Scientist: The target is a VOC family protein from Devosia, possibly one domain of it: MKLNHANLAVVDVGATIAFFERFLGFTVLANRNDAFAVLDDGHGFVFNLMVPAKGEVVAYSRNFHLGFFVADEAAVRDKHAELTDAGVETGDVQFHKRGPTGSVGFYCMTPGGFLIEVAANL

The starting nanobody, numbered sequentially: QVQLQESGGGLVQAGGSLRLSCAASGRGVFPKAMGWYRQAPGKERELVATINFAGVANYADSVRGRFTIARDNAKNTVYLQMNSLNPEDTAVYYCNAEVRDLNTLEVYDYWGQGTQVTVSS

Predicted structure:
Amino acid sequence: MKLNHANLAVVDVGATIAFFERFLGFTVLANRNDAFAVLDDGHGFVFNLMVPAKGEVVAYSRNFHLGFFVADEAAVRDKHAELTDAGVETGDVQFHKRGPTGSVGFYCMTPGGFLIEVAANL
Amino acid sequence: QVQLQESGGGLVQAGGSLRLSCAASGRGVFPKAMGWYRQAPGKERELVATINFAGVANYADSVRGRFTIARDNAKNTVYLQMNSLNPEDTAVYYCNAEVRDLNTLEVYDYWGQGTQVTVSS
């Protein structure tokens, strides 16, 4: 059994689609007027985006994020440069004690109002 | 570090209007919420209005219907349109931002220096 899909209400569906397509390699399978979208990562994960329900406030818990593990530190730094060159606000590339060998990565805010992390295990 | 730069205060006659603005600047930060507080002489600082990243606003009862808060997320700037001003609105208005640091993920409050609003009768 695999975790193979998620559904998230977001602040700006259209901008979030564009961000995931441009920077994260997702393909749009469906887009209903930027109110509901189905994205595919090309590896069997489906990510659904939707506008919040009427009266719903989009807020995530403090440390909520979606994570992308990439091959190595060079890949982390390449993605960081790509995002910063495009004017996306990011944290710095940092080293953390995670797992037996540590990790390297950074956080970035998406137009949807949630964090992503791009990291590699060392 | 975040810096908040306020503008738009001044002297206005009762019934008049003013528009305040506040821009948040800094690297590696995310302003989750922004807003305005005010403090009249001899009184405690009170909430006027807040707005989160999603554009959801909250107002103090004393200003509801007269004041409008708006936010430009691309510029990290918050605006307060103040209409139908009366002498009781006279105060120093402070910008506030609740900001996530993208390196630590900690959330901190930042305050502007304040801008004087004076409503004459």

Every structure, gain and loss discussed here is computed rather than measured.

In the first trial, what's the predicted binding outcome of glycine 28 to histidine with leucine 102 to phenylalanine?

Colleague: A large reduction, with no reliable pose. In the parent, Gly28 in CDR1 hydrogen-bonds through its backbone to the target's Glu89, while Leu102 in CDR3 rests against target Glu89, Thr90 and Met109. Either new ring might crowd this patch.

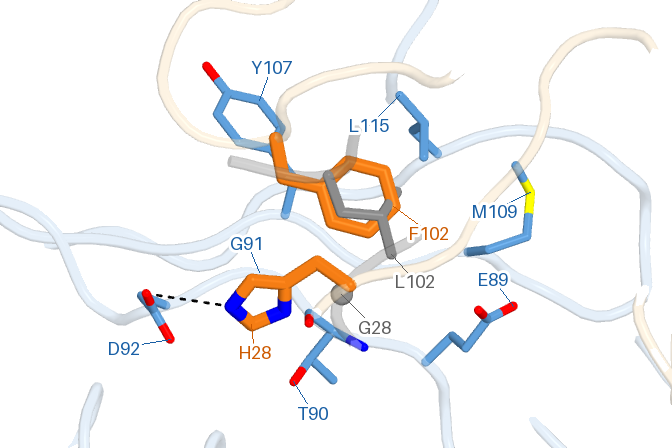
Leucine 102 to phenylalanine and glycine 28 to histidine near target Glu89 and Met109, with old side chains gray, new ones orange and target residues blue. Dashes in these pictures mark polar contacts in a single prediction; a bond that most other predictions lack is treated as absent in the text.

Scientist: Is phenylalanine 53 to aspartate with leucine 102 to tyrosine predicted to strengthen or weaken binding?

Colleague: To weaken it greatly, leaving the placement uncertain. Phe53 in CDR2 lies against the target's Val11 and Gly113, a nonpolar surface that probably suits a charge poorly. Tyr102 may contribute too.

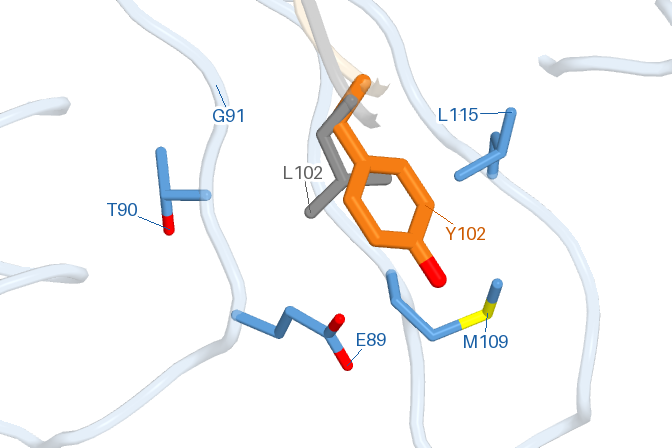
Leucine 102 to tyrosine beside target Glu89, Thr90 and Met109.

Scientist: Does binding survive glycine 26 to arginine, glycine 28 to aspartate, phenylalanine 30 to serine and alanine 54 to leucine intact?

Colleague: No, it's predicted to weaken, without a dependable pose. Gly26 only grazes target Glu89, Phe30 covers target Met109, and Ala54 touches target Val11. Serine gives up a hydrophobic ring, and Asp28 could repel Glu89, but neither effect is isolated.

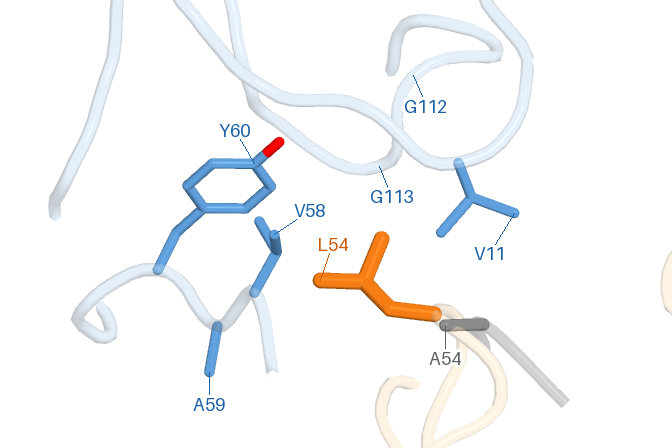
Alanine 54 to leucine near target Val11 and Val58.

Scientist: What's the predicted outcome of phenylalanine 53 to leucine with leucine 102 to tyrosine?

Colleague: A large reduction, and no settled pose. Position 53 stays hydrophobic this time, so suspicion grows that a ring fits badly where Leu102 sits.

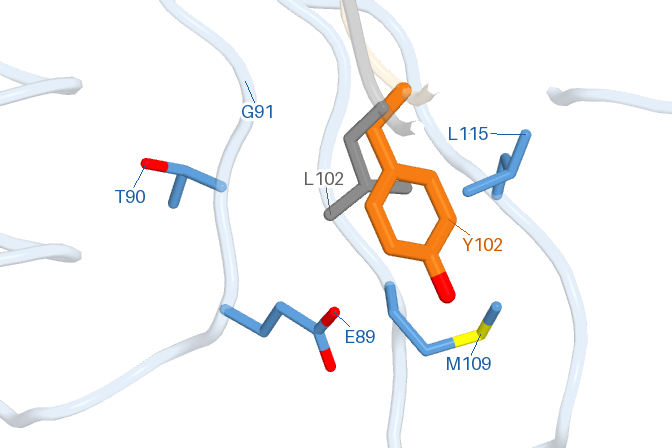
Leucine 102 to tyrosine near target Thr90, Met109 and Leu115.

Scientist: Should phenylalanine 53 to tyrosine with leucine 102 to aspartate strengthen or weaken binding?

Colleague: It's predicted to weaken it sharply, with no trustworthy pose. Tyrosine keeps the ring, whereas aspartate replaces leucine's packing with a negative charge near target Glu89, the likelier problem. The starting design remains the parent.

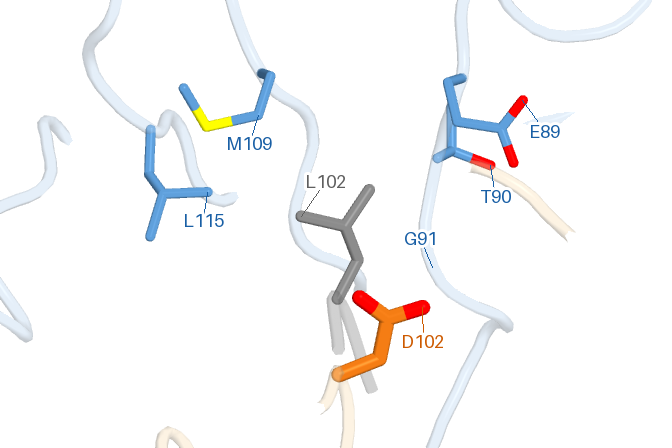
Leucine 102 to aspartate, laid onto the parent's pose near target Glu89 and Met109.

Scientist: Does binding survive phenylalanine 30 to tryptophan with arginine 100 to leucine?

Colleague: Yes, and it's predicted to improve, making this the parent. Trp30 keeps the contact with target Met109 using a broader ring, though Leu102 loses its own. Arg100 in CDR3 touched target Leu115 and Arg62, bonding to the latter's backbone. Leu100 keeps only Leu115, and binder Leu105 gains a backbone hydrogen bond to Arg62. Removing a positive charge beside that arginine may help.

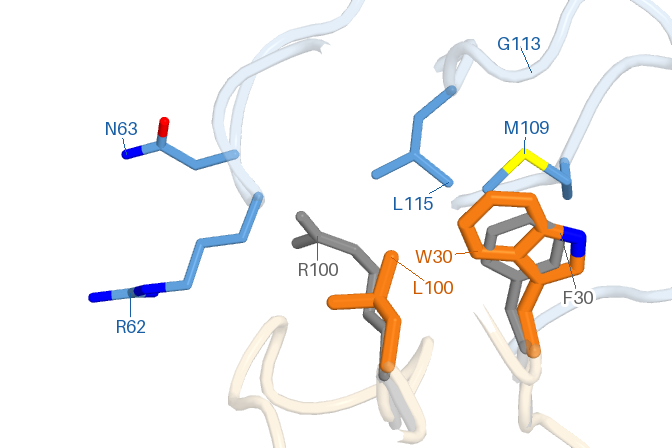
Arginine 100 to leucine and phenylalanine 30 to tryptophan near target Arg62, Met109 and Leu115.

Scientist: What's the predicted outcome of glycine 28 to serine, valine 29 to threonine, proline 31 to valine and phenylalanine 53 to tyrosine?

Colleague: An improvement, and all four carry forward. Positions 28 and 29 give up backbone bonds to target Glu89, while Ser28 reaches target Gly91 and hydrogen-bonds to Asp92. Position 31 has no lasting contact either way, and Tyr53 keeps target Val11 but not Gly113. Serine's bond is a plausible, unproven contributor.

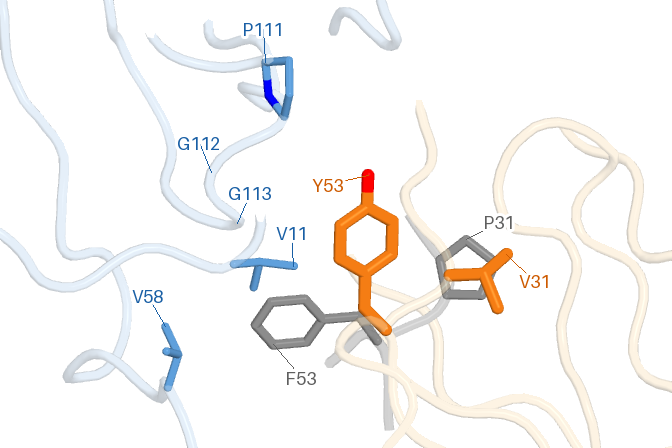
Phenylalanine 53 to tyrosine and proline 31 to valine, with target Val11, Pro111 and Gly113.

Scientist: Are tyrosine 53 to isoleucine, asparagine 103 to arginine, leucine 105 to tryptophan and glutamate 106 to tyrosine together predicted to strengthen or weaken binding?

Colleague: To weaken it greatly, with no convincing pose. In the parent's CDR3, Asn103 hydrogen-bonds to target Asp92 and Gln94, Leu105 nestles against target Asn63, Tyr107 and Leu115, and Glu106 forms a salt bridge with target Arg62. Bulkier replacements could disrupt any of these, and the ring at 53 goes too.

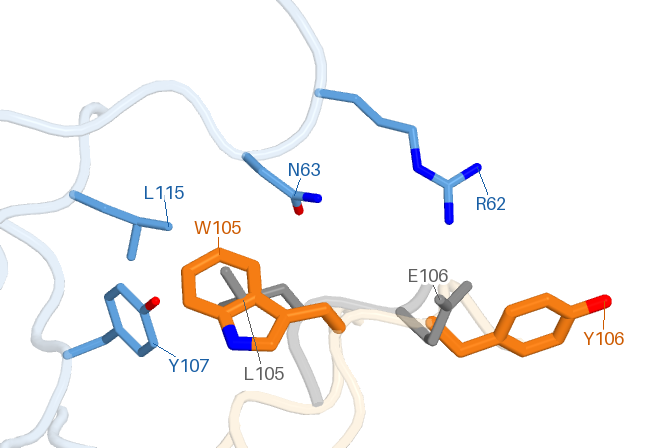
Leucine 105 to tryptophan and glutamate 106 to tyrosine, laid onto the parent's pose near target Arg62, Tyr107 and Leu115.

Scientist: Does binding survive serine 28 to glycine, threonine 29 to valine, tryptophan 30 to phenylalanine and leucine 100 to arginine intact?

Colleague: No, these reversions are predicted to weaken it. Gly28 regains its bond to target Glu89, but target Asp92 loses both the serine and a salt bridge from binder Arg27. Arg100 bonds to target Arg62's backbone again, bringing like charges close together. Both changes could be costly.

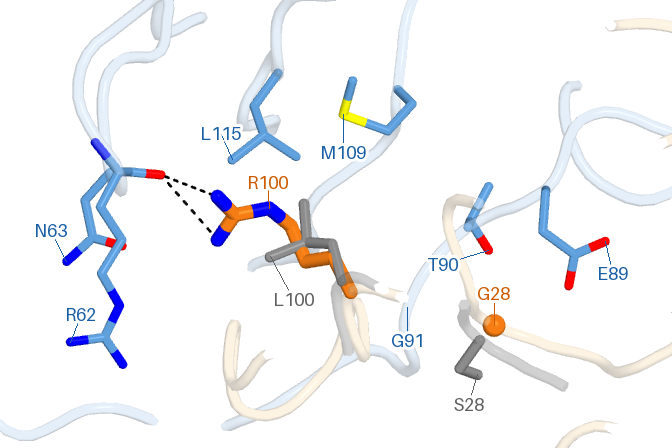
Serine 28 to glycine and leucine 100 to arginine near target Glu89 and Arg62.

Scientist: What's the predicted outcome of tyrosine 53 to arginine with asparagine 103 to isoleucine?

Colleague: A large reduction, with the pose unresolved. Isoleucine's side chain cannot reproduce asparagine's hydrogen bonding to target Asp92, and arginine brings a charge toward nonpolar target Val11. Either could be responsible.

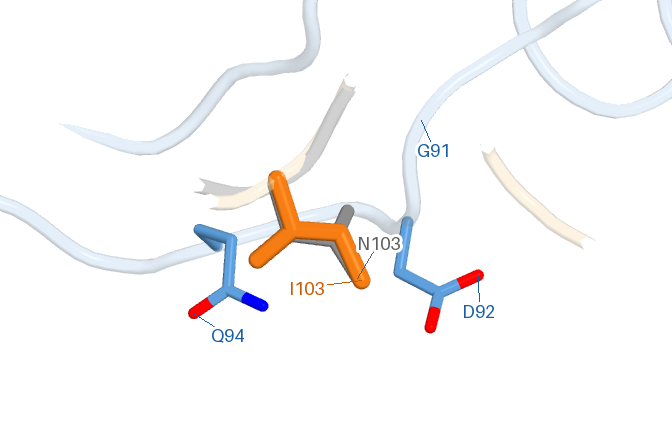
Asparagine 103 to isoleucine beside target Gly91, Asp92 and Gln94.

Scientist: Should serine 28 to glycine with tryptophan 30 to phenylalanine strengthen or weaken binding?

Colleague: It's predicted to weaken it. Phe30 still meets target Met109, but Ser28's and Arg27's links to target Asp92 disappear. Leu100 remains, so these two reversions cause a drop without the arginine's return.

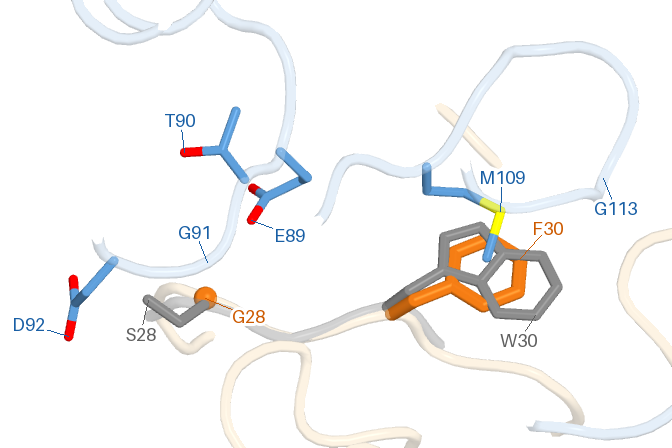
Serine 28 to glycine and tryptophan 30 to phenylalanine near target Asp92 and Met109.

Scientist: Does binding survive asparagine 52 to threonine with alanine 57 to isoleucine?

Colleague: Yes, it's predicted to improve, and this becomes the parent. Asn52 only brushed target Val57, and neither new CDR2 residue holds a contact. However, binder Tyr53 now lies against target Pro111 and hydrogen-bonds to its backbone, while binder Val56 meets target Val57. The two branched side chains may reposition the loop.

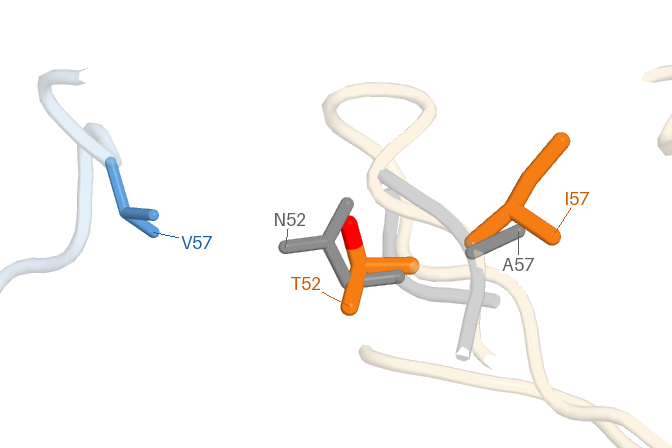
Asparagine 52 to threonine and alanine 57 to isoleucine, with target Val57.

Scientist: What's the predicted outcome of arginine 27 to threonine, serine 28 to tyrosine, glutamate 106 to aspartate and valine 107 to glutamine?

Colleague: A reduction. Thr27 loses the salt bridge to target Asp92, and Tyr28 leans on target Gly91 and Asp92 without serine's hydrogen bond. Asp106 preserves the bridge to target Arg62, but Gln107 loses valine's packing there. Binder Tyr53 also releases target Pro111 and Gly113, so the cost may be spread out.

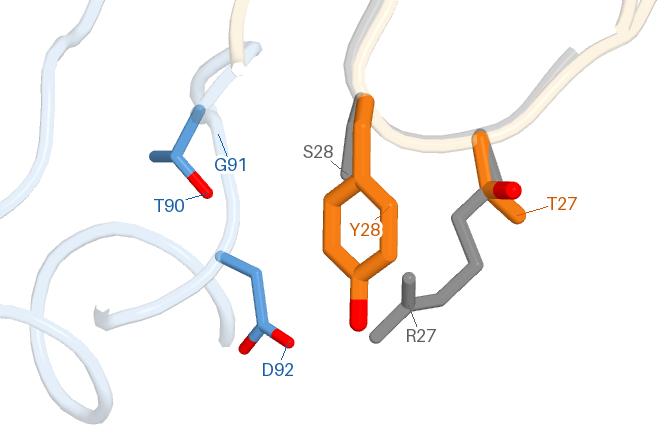
Serine 28 to tyrosine and arginine 27 to threonine near target Gly91 and Asp92.

Scientist: Is tryptophan 30 to phenylalanine with valine 31 to leucine predicted to strengthen or weaken binding?

Colleague: To weaken it. Phe30 retains target Met109, and position 31 still makes no steady contact. Binder Ser28 and Thr29 form backbone bonds to target Glu89, while Ser28 loses target Asp92 and framework Asn76 loses Glu89. Tryptophan may help hold CDR1 toward Asp92, although Leu31 could also shift it.

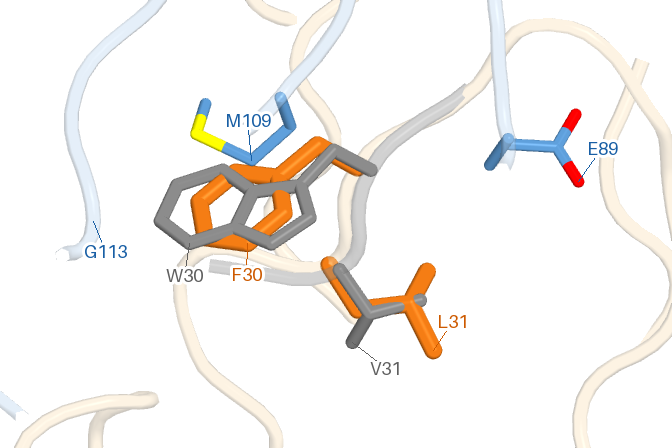
Tryptophan 30 to phenylalanine and valine 31 to leucine near target Glu89 and Met109.

Scientist: Does binding survive tryptophan 30 to tyrosine with leucine 100 to proline intact?

Colleague: No, it's predicted to weaken greatly, with no credible pose. Tyrosine offers target Met109 a smaller ring with a polar tip, while proline could distort CDR3 and forfeit leucine's contact with target Leu115.

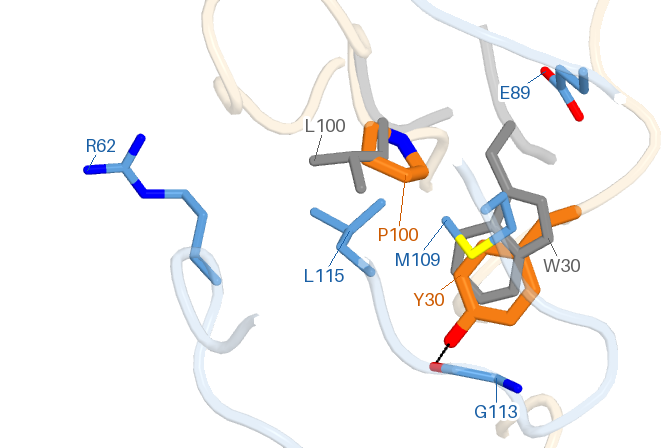
Tryptophan 30 to tyrosine and leucine 100 to proline near target Met109 and Leu115.

Scientist: Which design is best overall?

Colleague: The parent that gained Thr52 and Ile57, also carrying Ser28, Thr29, Trp30, Val31, Tyr53 and Leu100. It's predicted to bind far better than the start, with moderate confidence in the interface: QVQLQESGGGLVQAGGSLRLSCAASGRSTWVKAMGWYRQAPGKERELVATITYAGVINYADSVRGRFTIARDNAKNTVYLQMNSLNPEDTAVYYCNAEVLDLNTLEVYDYWGQGTQVTVSS

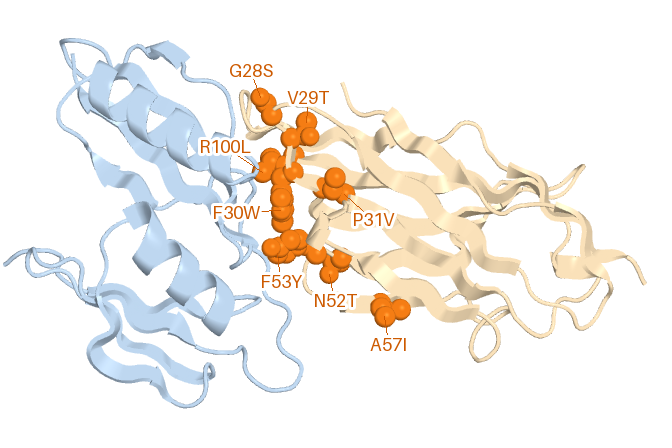
The final complex, with the target pale blue, the binder pale orange and side chains that differ from the start as orange spheres.

Scientist: What does this target want from a binder?

Colleague: The predictions favor hydrophobic packing bordered by polar partners, though no mutation appears alone. For packing, they favor Trp30 on target Met109, Tyr53 on target Val11 and Pro111, and leucines at 100, 102 and 105 against the target's Leu115, Thr90 and Tyr107 respectively. Arg27, Ser28 and Asn103 supply the charge and hydrogen bonds for target Asp92, an acid at 106 pairs with target Arg62, and Thr52 with Ile57 may support CDR2.

They argue against rings or aspartate at 102, losing the ring at 53, shrinking Trp30, arginine or proline at 100, and giving up the bonds to target Asp92.